# Fitting a nanobody to the helices and strand of an ABM domain

A binder at this site must satisfy two kinds of chemistry at once. The target, a bacterial ABM domain-containing protein, presents a helical surface where charged arginines mingle with leucines and glycines. Beside it runs a β-strand whose backbone offers hydrogen bonds.

Target sequence: MFTVLATLKLQPGKEEEAEAVLQELAARVEAEEPGTLAYIFHRVQNEPTRIVVFEVYRDEGAFDAHRRGVLREFLGRLGPLLDSGSTKIEVLERIAGFQRS

Starting nanobody: QVQLVESGGGLVQPGGSLRLSCAASGSTSGFFLQGWYRQAPGKQRELVAHIGLDGKIDYADSVKGRFTISRDNAKNTVYLQMNSLKPEDTAVYYCNELSGFFNITDGGSGYWYFSWGQGTQVTVSS

Co-folded model of the target and the binder:
């Protein structure tokens, strides 16, 4: 299991456009990346420009495949919609917990 | 704080060629992707070509076979060779760099940045 938390900040005024692109990205990941086990976008309540993404990959190789595959295809459309220097990526180690199916 | 400066744009007849250059300065270590985007009047900015630190290249379908992206590591400069130019290639061409931390071996966290040049006009017209 390779777990990632990504925090994105959207350009003010571009929220609707950005979320539409992110919805398309999520659909493509679901369809094309069997090694991506979870890929969930959240808008922070009362912070319309902040998006938090919870990501789980089978292993580090699956994360690398995501970065060089579907994500790379969307970076051209996302770049103009994101606030520069505000995207943080954290690799997490699971210490406890569960997810019901 | 990467500064990107494009050059090489201009007016050219259909079928002609141009070579765009993008010189990067500032903190440029750790880039993930460098590339070219273009924006025609009344249209959204679109990807033309990317080249990665790993050497992988992607092209938009509309330019495959006509455009070639390359990079000179010593000069920290990325190039776009544009051949067989068509009127529909008319646009402002922007250099772009996605930089910052994408190497997870350095402690498992980081930031990334999209940096843009000011653009160079390419006009394909008789």
């Amino acid at each position: 299991m390779f777990t990632v938390l990504a925090t994105l900040k959207l350009q003010p005024g571009k929220e609707e456009e950005a979320e539409a692109v992110l919805q398309e990205l999520a659909a493509r990941v679901e369809a094309e990346e069997p090694g991506t086990l979870a890929y969930i976008f959240h808008r922070v309540q009362n912070e319309p420009t902040r998006i938090v993404v919870f990501e789980v990959y089978r292993d580090e190789g699956a994360f690398d495949a995501h970065r060089r595959g579907v994500l790379r295809e969307f970076l051209g459309r996302l770049g103009p919609l994101l606030d520069s220097g505000s995207t943080k990526i954290e690799v997490l180690e699971r210490i406890a917990g569960f997810q019901r199916s | 704080q990467v500064q990107l400066v494009e050059s090489g744009g201009g007016l050219v007849q259909p079928g002609g060629s141009l070579r765009l250059s993008c010189a990067a300065s500032g903190s440029t270590s750790g880039f993930f992707l460098q590339g070219w985007y273009r924006q025609a009047p009344g249209k959204q900015r679109e990807l033309v070509a990317h080249i990665g630190l790993d050497g992988k290249i992607d092209y938009a379908d509309s330019v495959k076979g006509r455009f070639t992206i390359s990079r000179d590591n010593a000069k920290n400069t990325v190039y776009l060779q544009m051949n067989s130019l068509k009127p529909e290639d008319t646009a402002v061409y922007y250099c772009n760099e996605l930089s910052g931390f994408f190497n997870i071996t350095d402690g498992g966290s980081g930031y990334w940045y999209f940096s843009w040049g000011q653009g160079t006009q390419v006009t394909v017209s008789s």

Residues are numbered sequentially along each chain, not by an antibody scheme. All structures and outcomes here are computed, not measured. Each variant is built on the best design so far, the current lead, and compared with it. Residues belong to the binder unless marked as the target's.

## Around the target's helices

The first variant is F32Y+Y113K. F32 in CDR1 rests against target L75, and Y113 in CDR3 against target G85. For this variant, the predicted binding affinity improves, and it becomes the current lead. Y32 keeps the leucine contact while adding a hydroxyl, and K113 lies against target S86. Either mutation could be responsible.

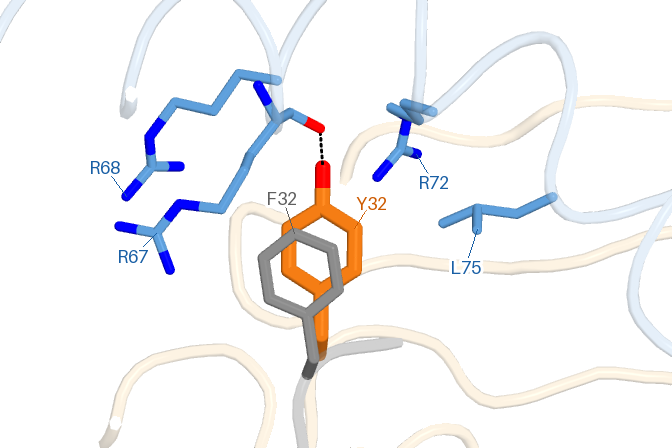
F32Y near target R67, R68, R72 and L75, with the old side chain in gray, the new one in orange and target residues in blue. Throughout, dashed lines are the polar contacts of just the one model drawn; the text counts only contacts that most of the models share.

D58W replaces a CDR2 aspartate that forms a salt bridge with target R72. Once it is made, the modelled interaction is roughly preserved, and the lead stays unchanged. W58 meets target E73, and K56 loses a backbone hydrogen bond to target R72. However, D54 now pairs with that arginine, L33 touches it, and Y37 bonds to the backbone of target G76, which may offset the losses.

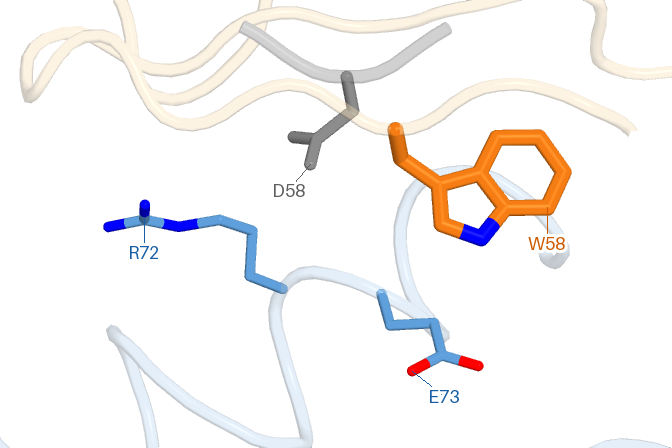
D58W with target R72 and E73.

L33Q puts an amide in place of a CDR1 leucine that contacts target L75. Predicted binding strength is far lower than for the current lead, and the variant cannot be placed reliably on the target. A polar group is probably a poor substitute in a leucine-to-leucine contact.

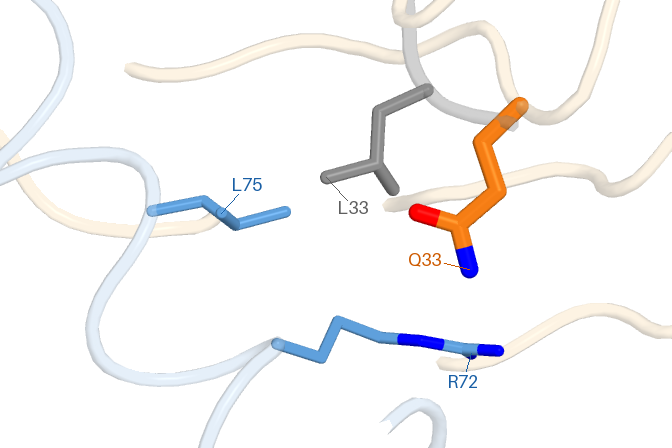
L33Q with target R72 and L75.

T105I changes a CDR3 threonine that only grazes target E60. When introduced into this binder, it has little effect on predicted binding and is not kept. I105 reaches target V91 and the salt bridge from D54 to target R72 appears, but neither brings a clear gain.

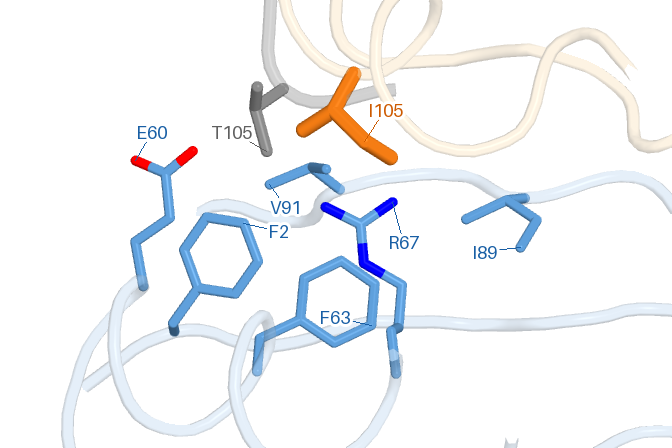
T105I among target F2, E60, F63, R67, I89 and V91.

D54F removes a CDR2 carboxylate at the fringe of target R68 and R72. The computed affinity declines steeply, with no dependable model of the complex. Although its contacts in the lead are faint, the aspartate may supply useful negative charge near these arginines, or help shape its own loop.

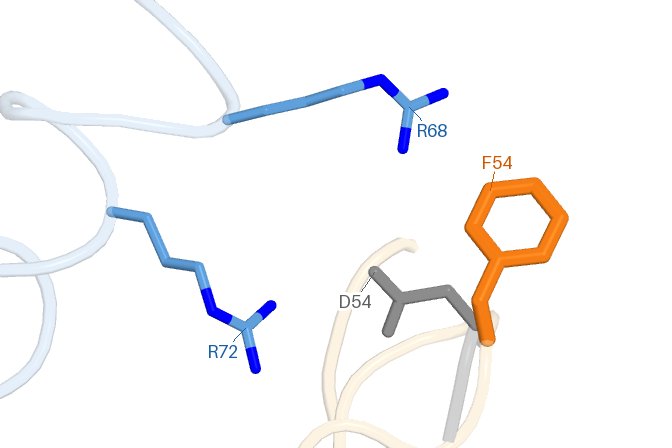
D54F, laid onto the earlier design's pose, with target R68 and R72.

L33G+F102W strips away the side chain touching target L75 and enlarges the CDR3 ring lying against target R67 and R68. Once both mutations are made, the predicted interaction is severely undermined, and no convincing arrangement emerges. Loss of the leucine would fit the L33Q result, but the tryptophan may also contribute.

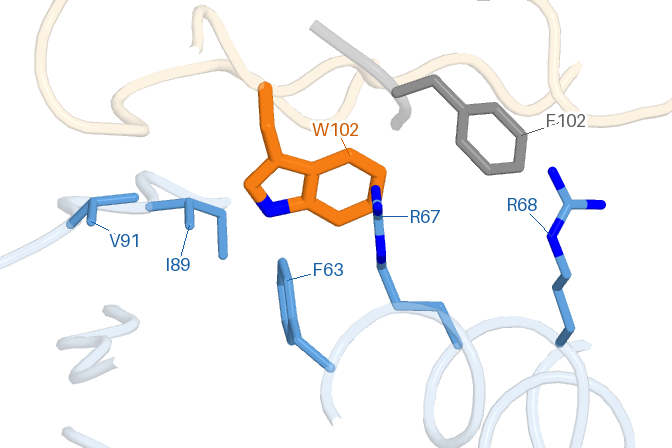
F102W, laid onto the earlier design's pose, with target F63, R67, R68, I89 and V91.

## CDR3 along the target's strand

S109I replaces a serine in marginal contact with target I89 and E90. Predicted binding strength is far higher than for the current lead, so this variant takes over. I109 lies against target K88, while Y37 gains a hydrogen bond to the backbone of target G76 and D54 a salt bridge to target R72. Isoleucine can cover the hydrocarbon stem of a lysine, and its β-branching favors an extended backbone, so it may steady the pairing with the strand.

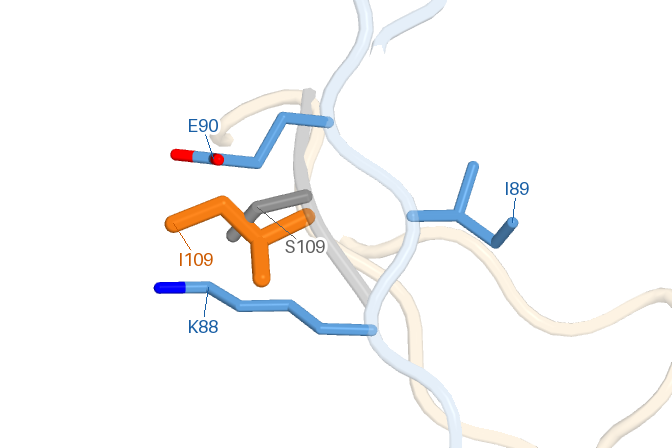
S109I beside target K88, I89 and E90.

I109Q+G110M alters that isoleucine, the partner of target K88, and the adjacent glycine, which bonds backbone to backbone with target I89. Together, the mutations sharply impair predicted binding and leave the binder's placement uncertain. The cause could be the lost branched side chain, the added bulk at 110, or both.

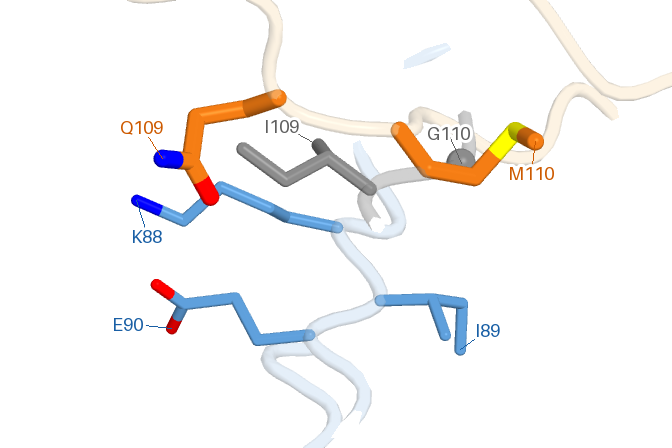
I109Q+G110M beside target K88, I89 and E90.

## CDR2 and the flanks of the strand-pairing segment

G52F adds a ring to CDR2 where glycine only brushes target R72. The predicted affinity improves, and this variant becomes the lead. F52 lies against the arginine, whose flat guanidinium group and aliphatic stem both suit an aromatic partner. That contact apparently outweighs the loss of packing between Y32 and target R72, packing between L47 and target G76, and the D58 salt bridge.

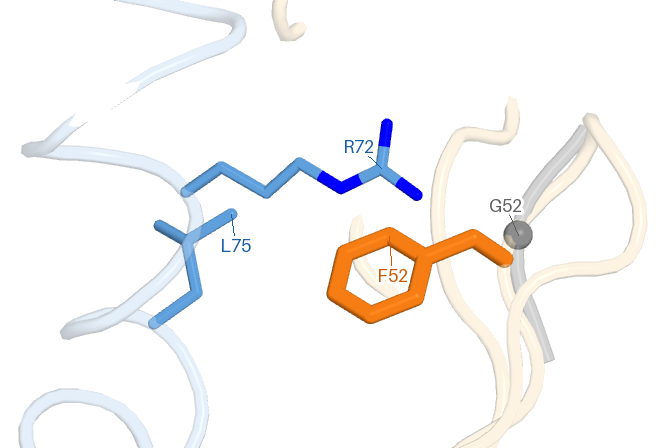
G52F with target R72 and L75.

W112L shrinks a CDR3 tryptophan that touches target L82, T87 and I89 and shares a backbone hydrogen bond with that threonine. Once it is made, the modelled interaction is greatly weakened, with no trustworthy binding geometry. Leucine is hydrophobic too, but is probably too small to span this patch.

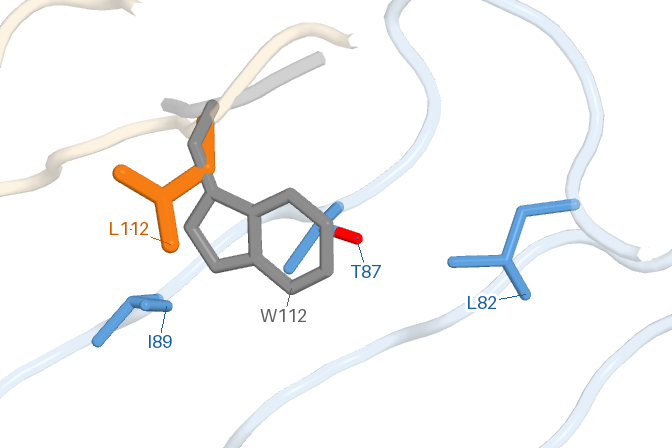
W112L with target L82, T87 and I89.

G100F changes a CDR3 glycine with no consistent target contact. Expected binding strength is far below that of the current lead, and the complex cannot be modelled with confidence. No lost contact explains this, though the loop may need glycine's flexibility or small size.

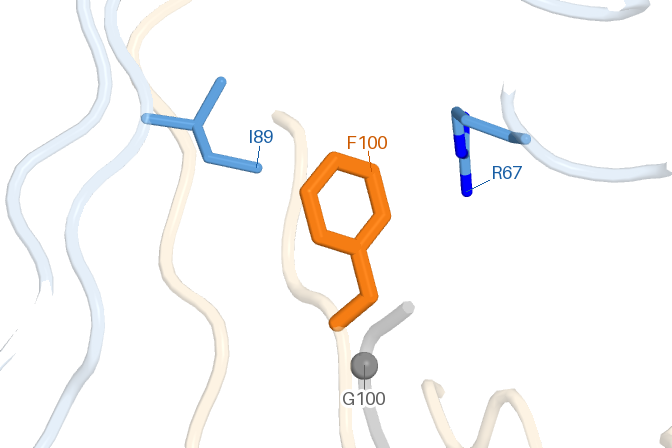
G100F near target R67 and I89.

## The CDR3 backbone and nearby side chains

F101L+G110I changes two CDR3 residues. F101 touches target R67, L71 and L75, with a backbone hydrogen bond to the arginine, and G110 pairs with target I89. In combination, the mutations greatly impair predicted binding. Both backbone bonds survive and I110 touches target F63 and I89, but L101 reaches neither leucine. Lost helix packing and crowding at 110 are both plausible causes.

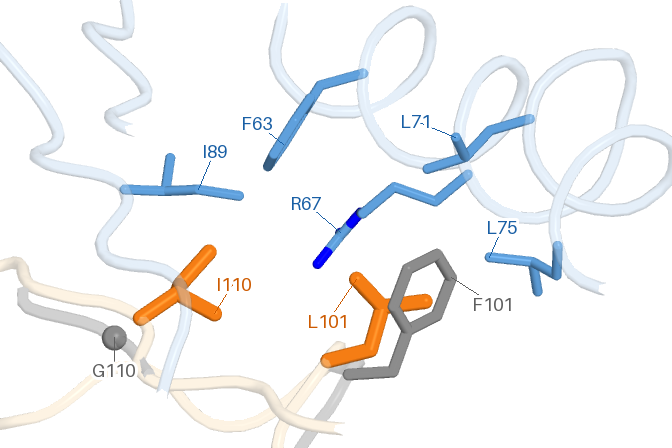
F101L+G110I with target F63, R67, L71, L75 and I89.

G110Y+K113H alters the same glycine and the lysine beside target S86. The computed affinity falls steeply. Y110 keeps the backbone bond and adds side-chain contact with target I89, and H113 still touches target S86. W112, however, trades target L82 for L75, suggesting that the loop sits differently.

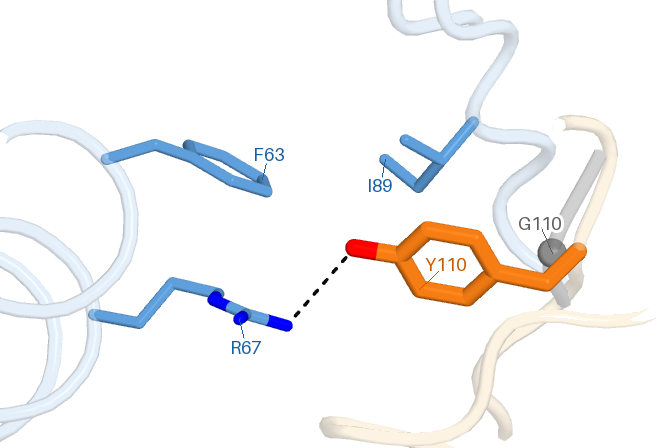
G110Y with target F63, R67 and I89.

L33I+G110Y pairs that tyrosine with an isomer of the leucine contacting target L75. Once these are made, the predicted interaction is strongly undermined. Y110 again bonds to and touches target I89, but I33 has no lasting contact. Shape may matter at 33 as well as hydrophobicity, although its effect is not isolated here.

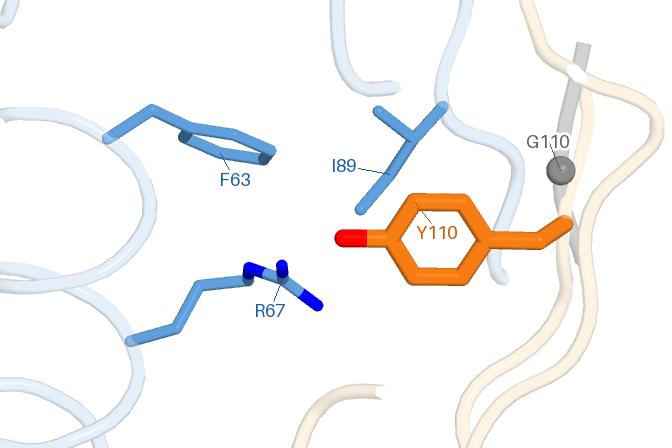
G110Y, from the L33I+G110Y variant, with target F63, R67 and I89.

F31L+G110Y combines the tyrosine with a change to a CDR1 residue that makes no regular target contact. Predicted binding strength is lower than for the current lead. L31 likewise stays clear of the target, Y110 adds a hydrogen bond to target R67 to its I89 contacts, and I109 gains target E90. These extra contacts do not explain the decline. Every variant that replaces G110 fares worse, which suggests a preference for glycine, but each also carries another mutation.

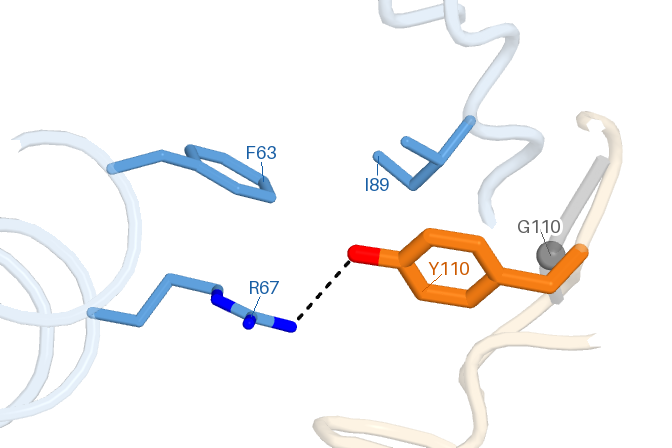
G110Y, from the F31L+G110Y variant, with target F63, R67 and I89.

G108Y replaces the glycine that bonds backbone to backbone with target V91. When introduced into this binder, it severely impairs predicted binding, and no reliable complex results. Glycine may permit a conformation needed for strand pairing, or there may be no room for a ring.

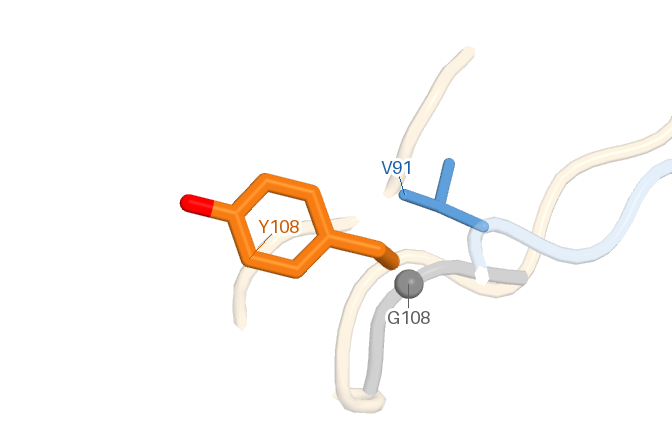
G108Y with target V91.

## Aromatic residues beside the arginines

F102T removes the ring lying against target R67 and R68. The modelled affinity declines. T102 only skims target R67, and Y32 loses a hydrogen bond to target R72. Threonine probably offers too little surface to cover the arginines.

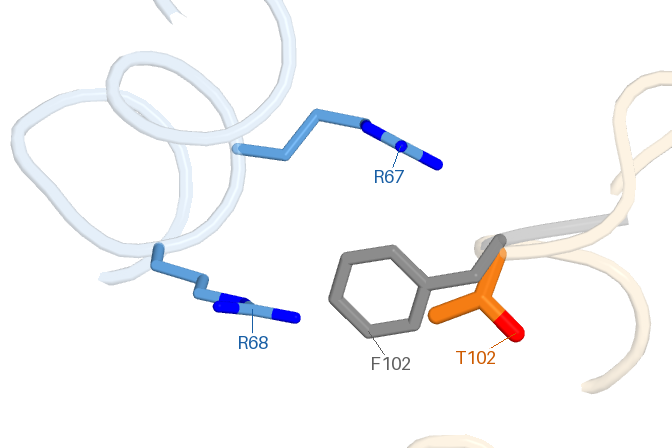
F102T with target R67 and R68.

Y32H replaces the tyrosine that hydrogen-bonds to target R72 and touches target L75. Once it is made, the predicted interaction is weakened. H32 holds neither contact, probably because its ring is smaller and more polar than that of tyrosine or phenylalanine.

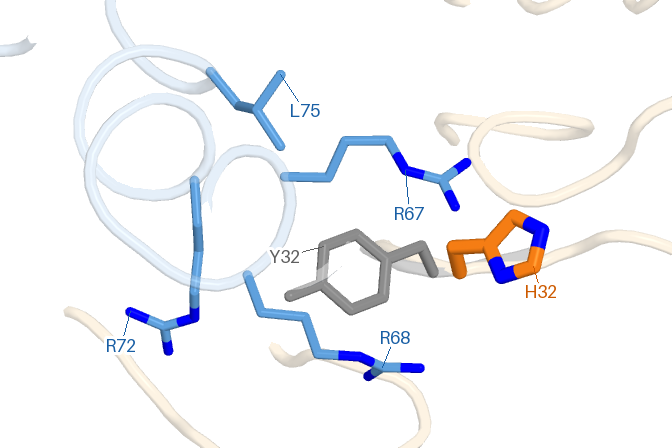
Y32H near target R67, R68, R72 and L75.

## What this target wants from a binder

The best design carries F32Y+G52F+S109I+Y113K. It is predicted to bind far better than the starting nanobody, and its interface is modelled with confidence.

Final sequence: QVQLVESGGGLVQPGGSLRLSCAASGSTSGFYLQGWYRQAPGKQRELVAHIFLDGKIDYADSVKGRFTISRDNAKNTVYLQMNSLKPEDTAVYYCNELSGFFNITDGGIGYWKFSWGQGTQVTVSS

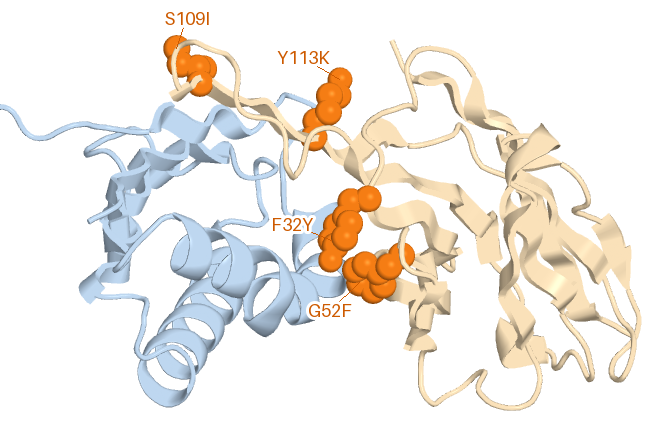
The whole final complex, with the target in pale blue, the binder in pale orange and side chains that differ from the start as orange spheres.

Along the strand, the predictions favor backbone pairing of G108, G110 and W112 with target V91, I89 and T87. They favor a branched hydrophobic residue at 109 against target K88, and a large aromatic at 112 spanning target L82, T87 and I89.

On the helical surface, they favor hydrophobic cover for target L75 from Y32, L33 and F101, joined by the untested L98 and F114. The target's arginines suit aromatic rings, with F52 against R72 and F102 against R67 and R68. D54 supplies a nearby negative charge, whereas the D58 salt bridge appears dispensable.

The predictions argue against a polar residue at 33, smaller side chains at 32, 102 and 112, and bulky replacements for D54, G100, G108 and probably G110. Added contacts alone are a poor guide, since they appear in variants predicted to bind better, about the same and worse.